An arginine stands among the valines of a strand on the surface of bacterial peptide deformylase, offering a binder both a positive charge and a long aliphatic stem. The enzyme, which removes the formyl group from newly made proteins, is the target here of a 67-residue minibinder.

Target sequence: MLRRPAEPVVAFDHTLETLAQDLVDSLYAHKGAIGLAAPQIGVSLRVMVIDMTANTTRDRPRVLVNPVIVAQSRQKSVREGCLSFPDYLANVRRCLRVHFVARDPFGNVVEDHVEGLEAVCVQHELDHLDGVLMIDRVNSLNSDWIRRTNS

Starting binder sequence: MKELEREILYLWGELIRLFIILHQMRHSPDFDPNSEEYRRVRREKDQVDKEQMRLLREYQRLKEEAQ

Co-folded model of the target and the binder:
Amino acid sequence: MLRRPAEPVVAFDHTLETLAQDLVDSLYAHKGAIGLAAPQIGVSLRVMVIDMTANTTRDRPRVLVNPVIVAQSRQKSVREGCLSFPDYLANVRRCLRVHFVARDPFGNVVEDHVEGLEAVCVQHELDHLDGVLMIDRVNSLNSDWIRRTNS
Amino acid sequence: MKELEREILYLWGELIRLFIILHQMRHSPDFDPNSEEYRRVRREKDQVDKEQMRLLREYQRLKEEAQ
Repeated sequence: MLRRPAEPVVAFDHTLETLAQDLVDSLYAHKGAIGLAAPQIGVSLRVMVIDMTANTTRDRPRVLVNPVIVAQSRQKSVREGCLSFPDYLANVRRCLRVHFVARDPFGNVVEDHVEGLEAVCVQHELDHLDGVLMIDRVNSLNSDWIRRTNS
Repeated sequence: MKELEREILYLWGELIRLFIILHQMRHSPDFDPNSEEYRRVRREKDQVDKEQMRLLREYQRLKEEAQ
């Protein structure tokens, strides 16, 4: 189910507005999360949400529709968590600079250049839209798939 | 409705292609934001954006009429 690519949005309507709100609400319901993709809440559409303030002020949610990375650079190994694997972290190769294009839920073009954690988040959420799981990005389960040890 | 959906998706692909071209131009060592070549590509991008938006609104209108 989550391994199928999500479908593009062609209808910018009330259903999309509801999905956008559901994504924001779901993001804020999960401590520590800064991004969420529609497939993670059971909707196979190319919609995702990112809020770099999700665990502080919650005042910068961005719902991105049909997002595409048009350029990326500065690849590094990054340690990530994912809501689909709450007990694990992964070392994953990610680009620390990303240029992306999308539309917002109202149909306006969104073009941005993001860096660091935000760039990682964009790539992570886009993987969910493409049906790519975090474990799929791990080179070695012995060293790059890490059980959380706070228990 | 399927022909309109295909055109909407085609124009999204064209819009992305134009954003890629603009990115490449902006990162060229010879980049001149006042060149006619750059301005033409920017105008084309704006035209494709506007046309896709027009089709998105038409699709929404037709979908509401079918309800």

All structures and effects described here are computed, and none has been confirmed by experiment.

The arginine is the target's Arg103, and two binder helices meet around it. From the first, Trp12 lies against it and against the target's Val101 and Ala102, while hydrogen bonding to the backbone of Asn66. From the second, Asp49 forms a salt bridge with it and Gln52 a hydrogen bond. The interface extends one way along the target's strands and the other way to a loop running from Pro8 to Asp13. Each variant is compared with the parent sequence, meaning the best design so far.

With I20R in place, the binder appears to outbind the parent sequence. Ile20 simply rests on the target's Val70, whereas arginine keeps that contact and adds a hydrogen bond to the backbone of Ile69. A long chain with a polar tip plausibly suits a spot where nonpolar surface adjoins exposed backbone. The binder's Leu56 also gains contact with the target's Val10, and I20R is carried forward.

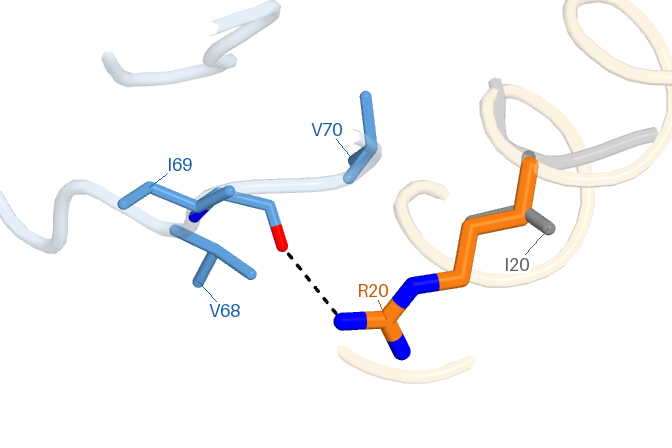
I20R beside the target's Val68, Ile69 and Val70, with the old side chain gray, the new one orange and target residues blue. Only one of the repeated predictions is pictured each time, with dashes for its possible hydrogen bonds; the text goes by what most predictions agree on, which may be fewer bonds.

After L9V, the binder likely binds much more loosely. Leu9 covers the target's Pro8 and Val10, but the shorter valine loses the proline and only grazes Val10. Hydrophobic character alone seems insufficient without the reach, and leucine stays.

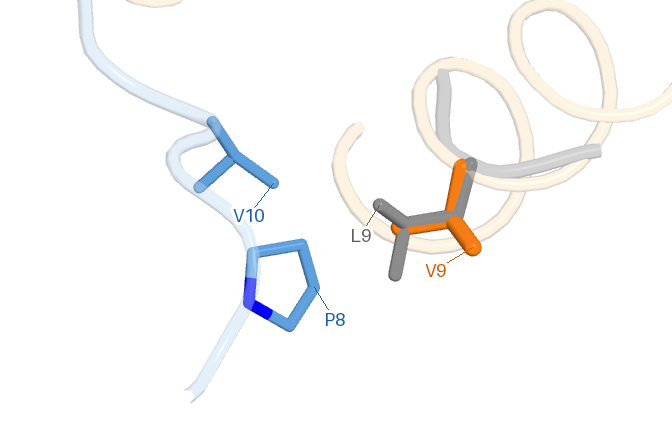
L9V near the target's Pro8 and Val10.

Assuming the binder acquires L15K and Q60N, the complex is expected to be far less stable. In the parent, Leu15 only brushes the target's Arg103 and Val109, and Gln60 lies against Asp13. The variant cannot be placed reliably on the target. A lysine near Arg103 could be repelled, but the two substitutions cannot be separated, and both are dropped.

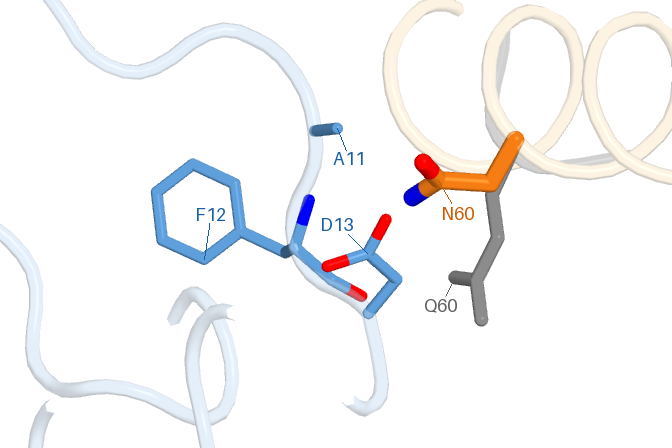
Q60N, laid onto the earlier design's pose, near the target's Ala11, Phe12 and Asp13.

Predicted binding, given L15Y alone, drops steeply. Again no dependable binding mode emerges, although the leucine being replaced has little contact with the target. The aromatic ring may be too bulky for its surroundings, and the parent is kept.

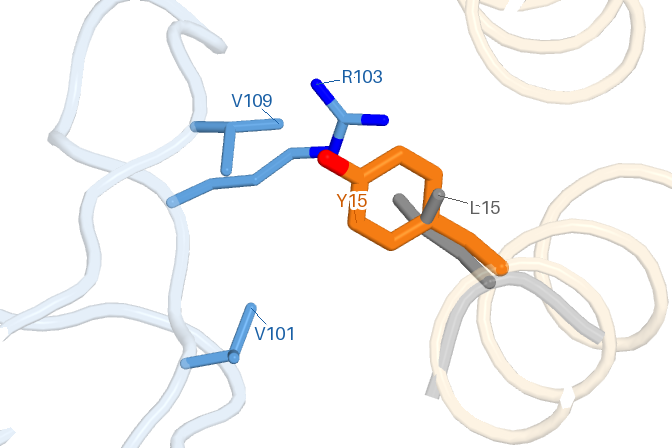
L15Y near the target's Val101, Arg103 and Val109.

With L56E in place, the binder appears to fall far short of the parent sequence. Glutamate retains leucine's contact with the target's Phe12 and forms a salt bridge with Arg103, but gives up Val10. Meanwhile the binder's Asp49 loses its own bridge to Arg103, and Met53 leaves Arg103 and Gly107. The new ion pair seems merely to displace an existing one, at the cost of nonpolar contact, so Leu56 remains.

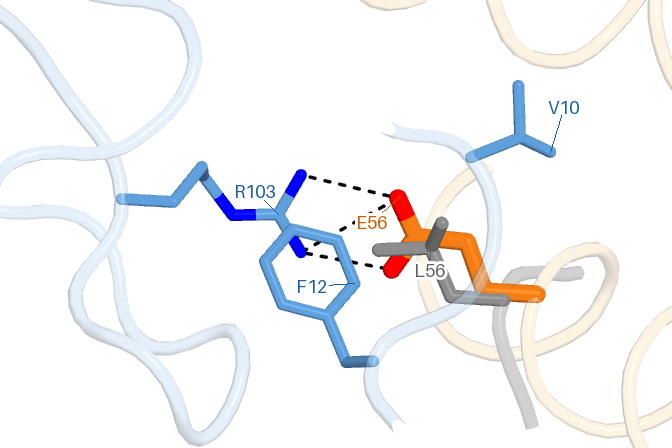
L56E among the target's Val10, Phe12 and Arg103.

After L9F and F19M, the binder likely binds far more weakly. The pair enlarges the residue over the target's Pro8 and Val10 and removes the ring that spans Val101, Val109 and Glu111. The modelled placement becomes uncertain, so neither loss of fit can be singled out. Neither substitution is kept.

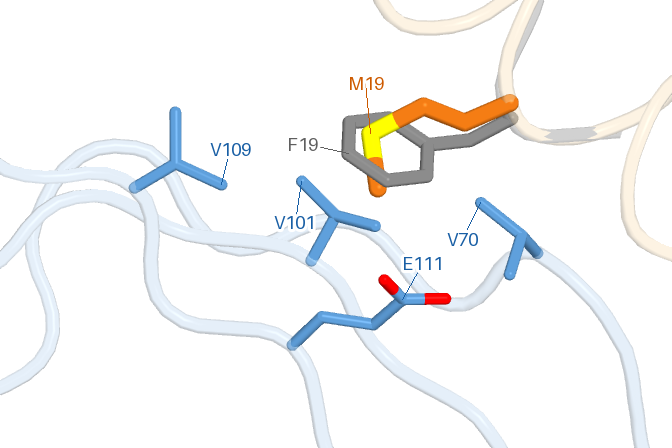
F19M near the target's Val70, Val101, Val109 and Glu111.

Assuming the binder acquires H23F and Y59Q, the complex should be about as stable as before, by prediction. Phenylalanine sits against the target's Ala71 and His99 as histidine does, without the hydrogen bond to His99. Gln59 keeps tyrosine's contact with Ala11 but loses Val10. Both lost interactions look dispensable, unless the substitutions offset each other. With no gain, the parent stands.

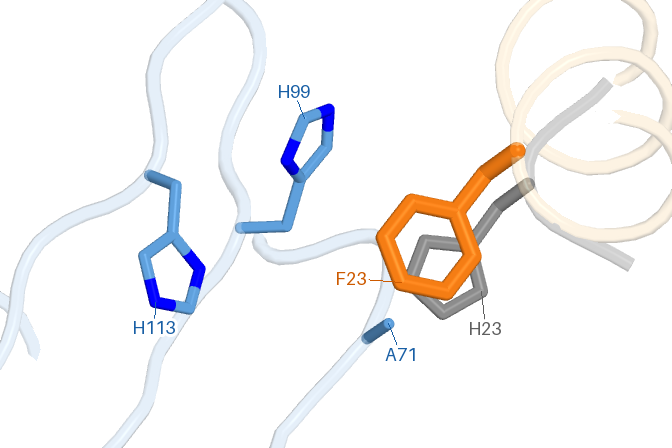
H23F beside the target's Ala71, His99 and His113.

Computed binding, given R20W and K63H, falls sharply. The substitutions remove the arginine that bonds to the backbone of the target's Ile69 and the lysine that pairs with Asp13. Either could matter, and with no trustworthy arrangement of the complex their shares are unknown. Both are discarded.

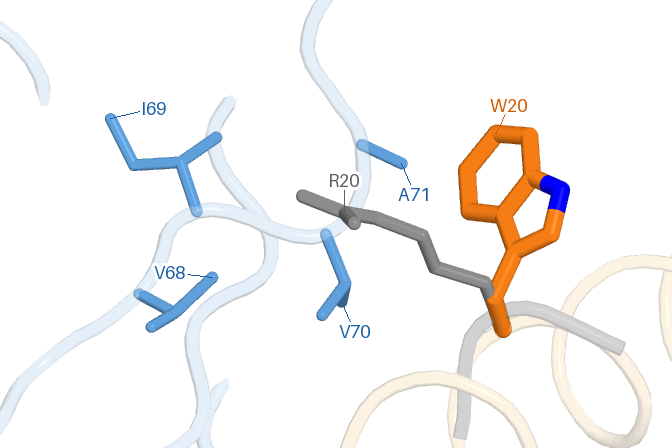
R20W near the target's Val68, Ile69, Val70 and Ala71.

With E5M and L56F in place, the binder appears to underperform the parent sequence badly. Met5 meets the target's Val10 just as glutamate does, and Phe56 keeps Val10 and Phe12 while also reaching Arg103. These contacts do not explain the decline, and the variant is set aside.

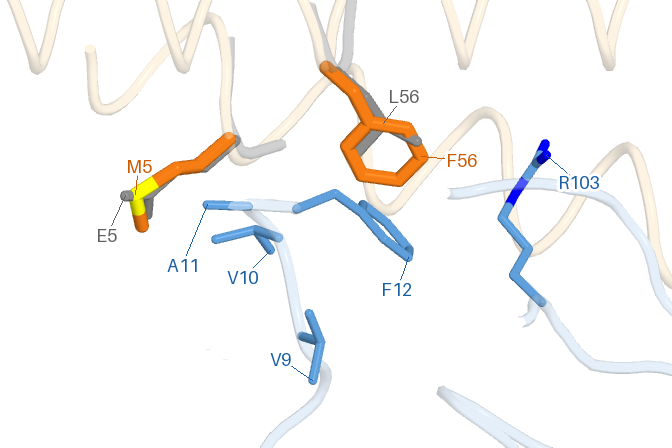
L56F and E5M near the target's Val10, Phe12 and Arg103.

After L15M, the binder likely holds the target much less tightly. Methionine skims the target's Arg103 and Val109 as leucine does, so the contacts offer no explanation. Since lysine and tyrosine also appear in poor variants, leucine's shape may help support the binder's helices. It is retained.

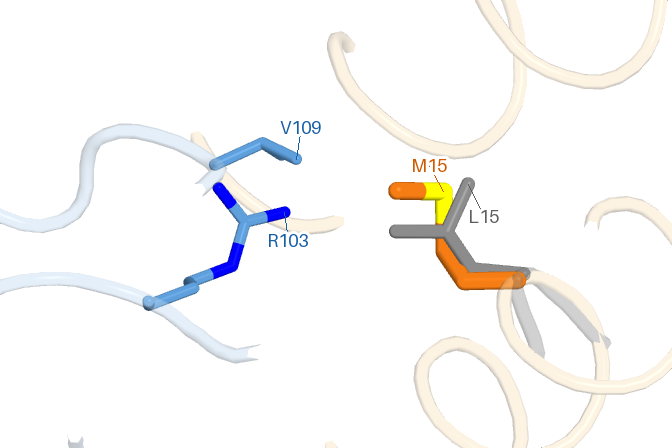
L15M near the target's Arg103 and Val109.

Assuming the binder acquires F19L and R20Q, the predicted complex is much less stable. Leucine offers less surface than the ring lying across the target's Val101 and Val109, and glutamine is shorter than the arginine reaching Ile69 and has no charge. No well-defined complex is obtained to tell these effects apart, and the parent continues.

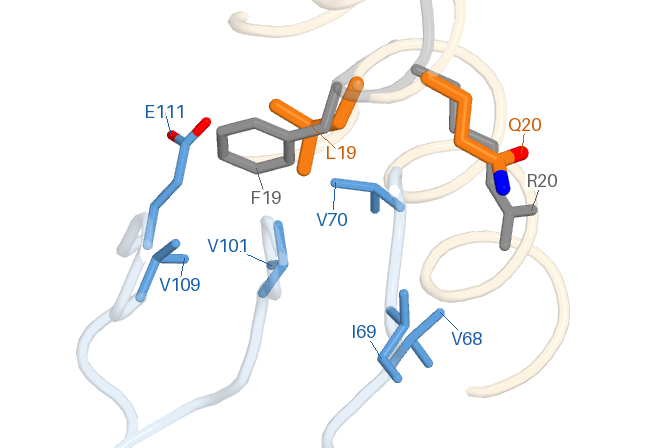
F19L and R20Q near the target's Ile69, Val70, Val101, Val109 and Glu111.

Predicted binding, given I16V and M53Q, rises. Val16 keeps the target's Val68 but releases Val101. Gln53 only skirts Arg103 and Gly107 through Val109, where methionine presses on Arg103 and Gly107. Elsewhere the binder's His23 gains Val70 and Asp49 gains Val109, while Leu56 loses Val10. The helices may settle slightly differently, though neither substitution can take the credit alone. Both enter the parent sequence.

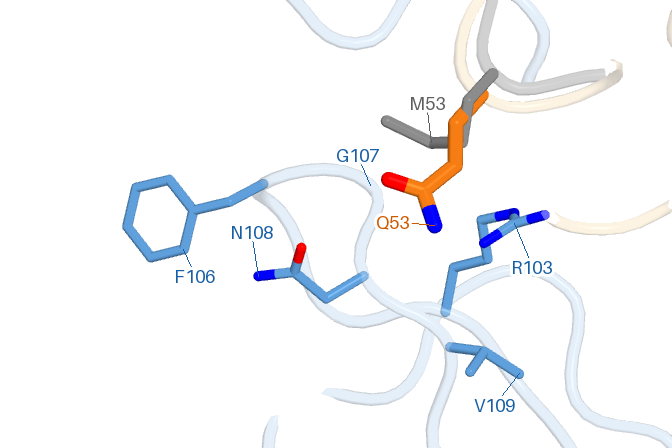
M53Q near the target's Arg103, Gly107, Asn108 and Val109.

With Q53V and Q60V in place, the binder appears to outbind this new parent. Val53 stays at the fringe of the target's Arg103 and Gly107, and the binder's Asp49 lets go of Val109. Gln60, which in the parent hydrogen bonds to the backbone of the target's Phe12 and touches Asp13, gives way to a valine nestled against both. Nonpolar contact may repay the lost bond, but the gain belongs to the pair, and both are carried forward.

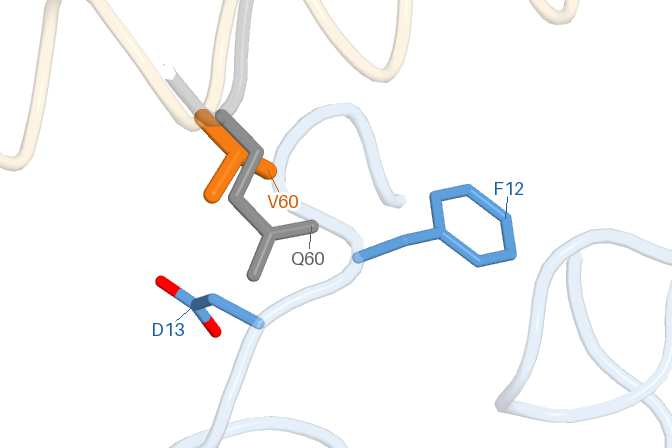
Q60V beside the target's Phe12 and Asp13.

After E5M and K63I, the binder likely binds far more loosely. Glu5 lies on the target's Val10 in the parent, and Lys63 makes a salt bridge with Asp13 that isoleucine cannot form. The variant's position on the target is unresolved. E5M has already appeared in a poor variant, so the missing charge need not be the cause. Both are rejected.

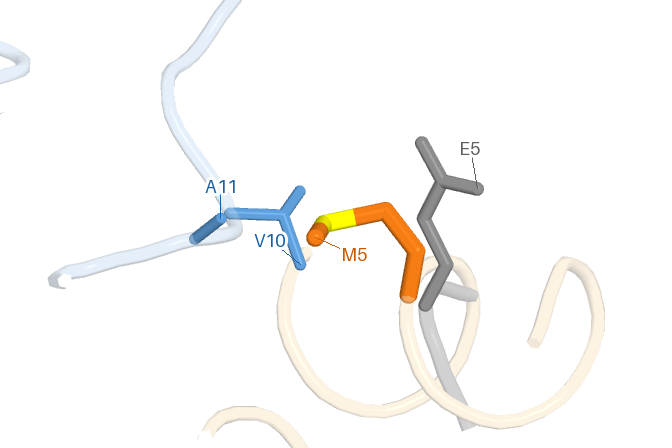
E5M, laid onto the earlier design's pose, near the target's Val10 and Ala11.

Assuming the binder acquires L9Y and K63P, the modelled complex is far less stable. Tyrosine still covers the target's Pro8 and Val10, but proline loses the bridge to Asp13 and makes no lasting contact. The binder's Glu5 also leaves Val10, and Val60 leaves Asp13. Proline may disturb the helix, or tyrosine may crowd the loop. The parent is unchanged.

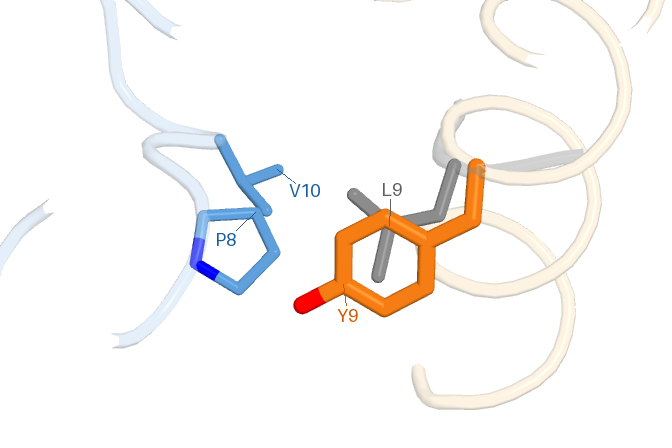
L9Y beside the target's Pro8 and Val10.

Computed binding, given D49V and V60Y, drops a long way. Valine cannot replace aspartate's salt bridge with the target's Arg103, and tyrosine brings a large ring to where valine meets Phe12 and Asp13. The complex is too uncertain to show which matters more, and neither is adopted.

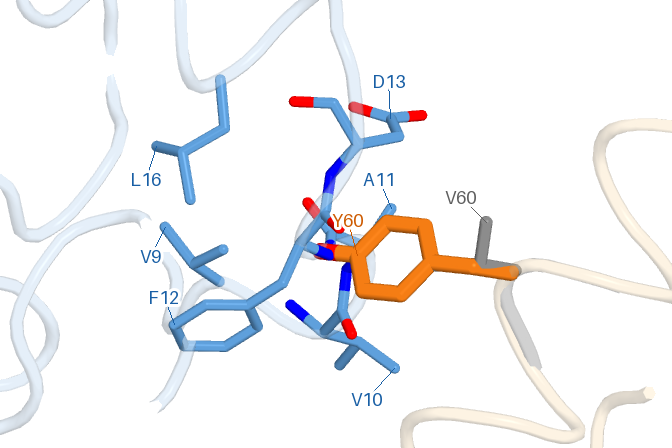
V60Y, laid onto the earlier design's pose, near the target's Val10, Ala11, Phe12 and Asp13.

With E5N and V60A in place, the binder appears to match the parent sequence. Asn5 preserves the contact with the target's Val10, while Ala60 loses Asp13 and hardly reaches Phe12. The binder's Leu56 regains Val10 and Lys63 picks up Ala11, perhaps in compensation. The parent is retained.

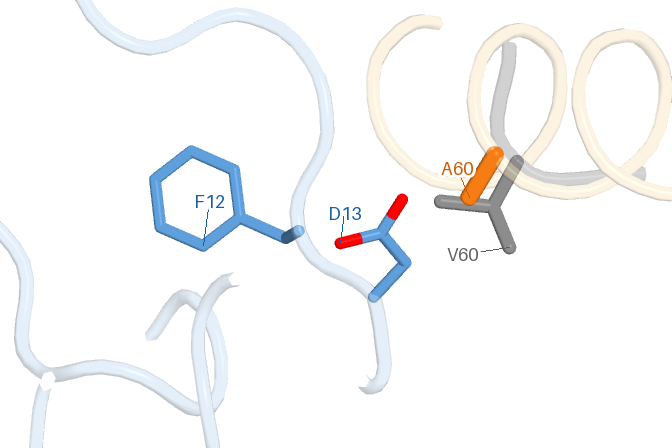
V60A beside the target's Phe12 and Asp13.

After R20K, the binder likely binds much as before. Lysine rests on the target's Val70 without the hydrogen bond to Ile69, and the binder's Glu5 slips off Val10. This suggests that arginine's advantage over isoleucine owes more to length or positive charge than to that particular bond. Arg20 stays.

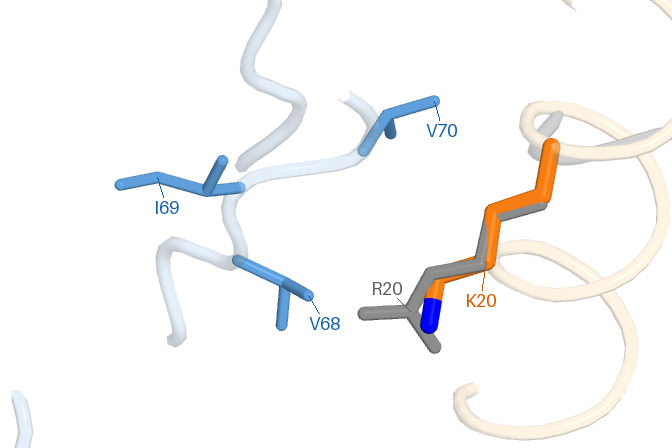
R20K beside the target's Val68, Ile69 and Val70.

Assuming the binder acquires L56E and Y59D, the complex is predicted to be much less stable. Glu56 again touches the target's Phe12 and pairs with Arg103 as Asp49 loses its bridge. Asp59 makes only glancing contact with Val10 and Ala11, which tyrosine covers. The binder's Val60 loses Phe12, and Lys63 its bridge to Asp13. The result echoes L56E alone, and the variant is dropped.

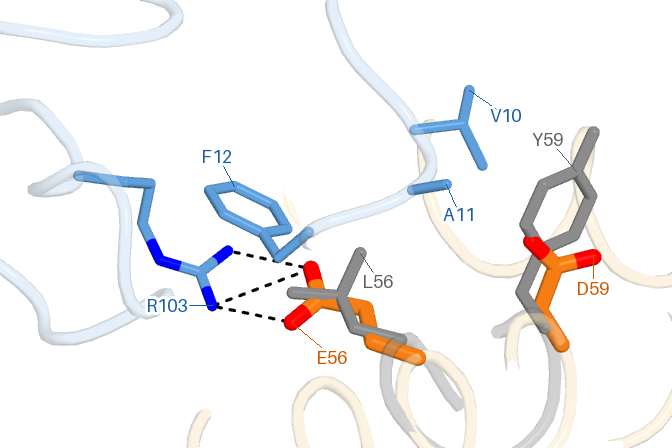
L56E and Y59D near the target's Val10, Ala11, Phe12 and Arg103.

The best design overall carries I16V, I20R, M53V and Q60V. Its interface is modelled with confidence, and it is predicted to bind far better than the starting binder.

Final binder sequence: MKELEREILYLWGELVRLFRILHQMRHSPDFDPNSEEYRRVRREKDQVDKEQVRLLREYVRLKEEAQ

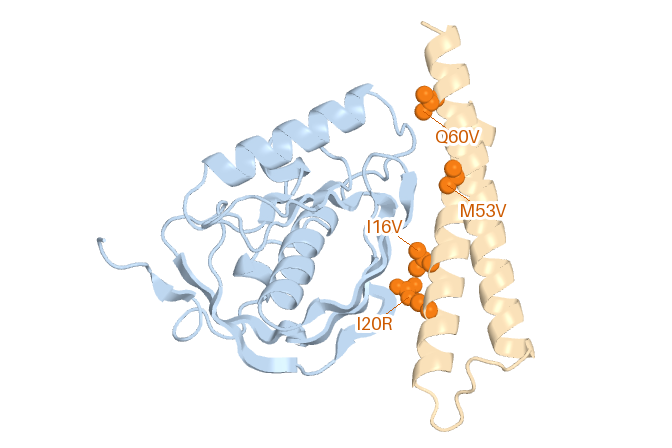
The final complex, with the target pale blue, the binder pale orange and side chains that differ from the start as orange spheres.

Against this target, the predictions favor close-fitting nonpolar residues bordered by matched charges. On the binder's first helix they favor leucine at 9, reaching the target's Pro8 and Val10, and leucine at 15 despite its scant contact. Position 20 suits a long, positive side chain over Val70. Trp12 and Phe19 cover the strands around the target's Val101, although Trp12 is never varied and Phe19 is changed only in pairs. Valine at 16 is compatible with the best results.

On the second helix, the favored arrangement has leucine at 56 against the target's Phe12 and small nonpolar residues at 53 and 60. Asp49 and Gln52 engage the target's Arg103, Lys63 pairs with Asp13, and Arg26 of the first helix pairs with Glu111, though none of these is tested alone. The predictions disfavor shortening Leu9, replacing Leu15, and placing an acid at 56 to compete for Arg103. Variants that bring new aromatic rings to 9, 20, 56 or 60 also fare poorly, always alongside another substitution, so an added contact is no assurance of better predicted binding.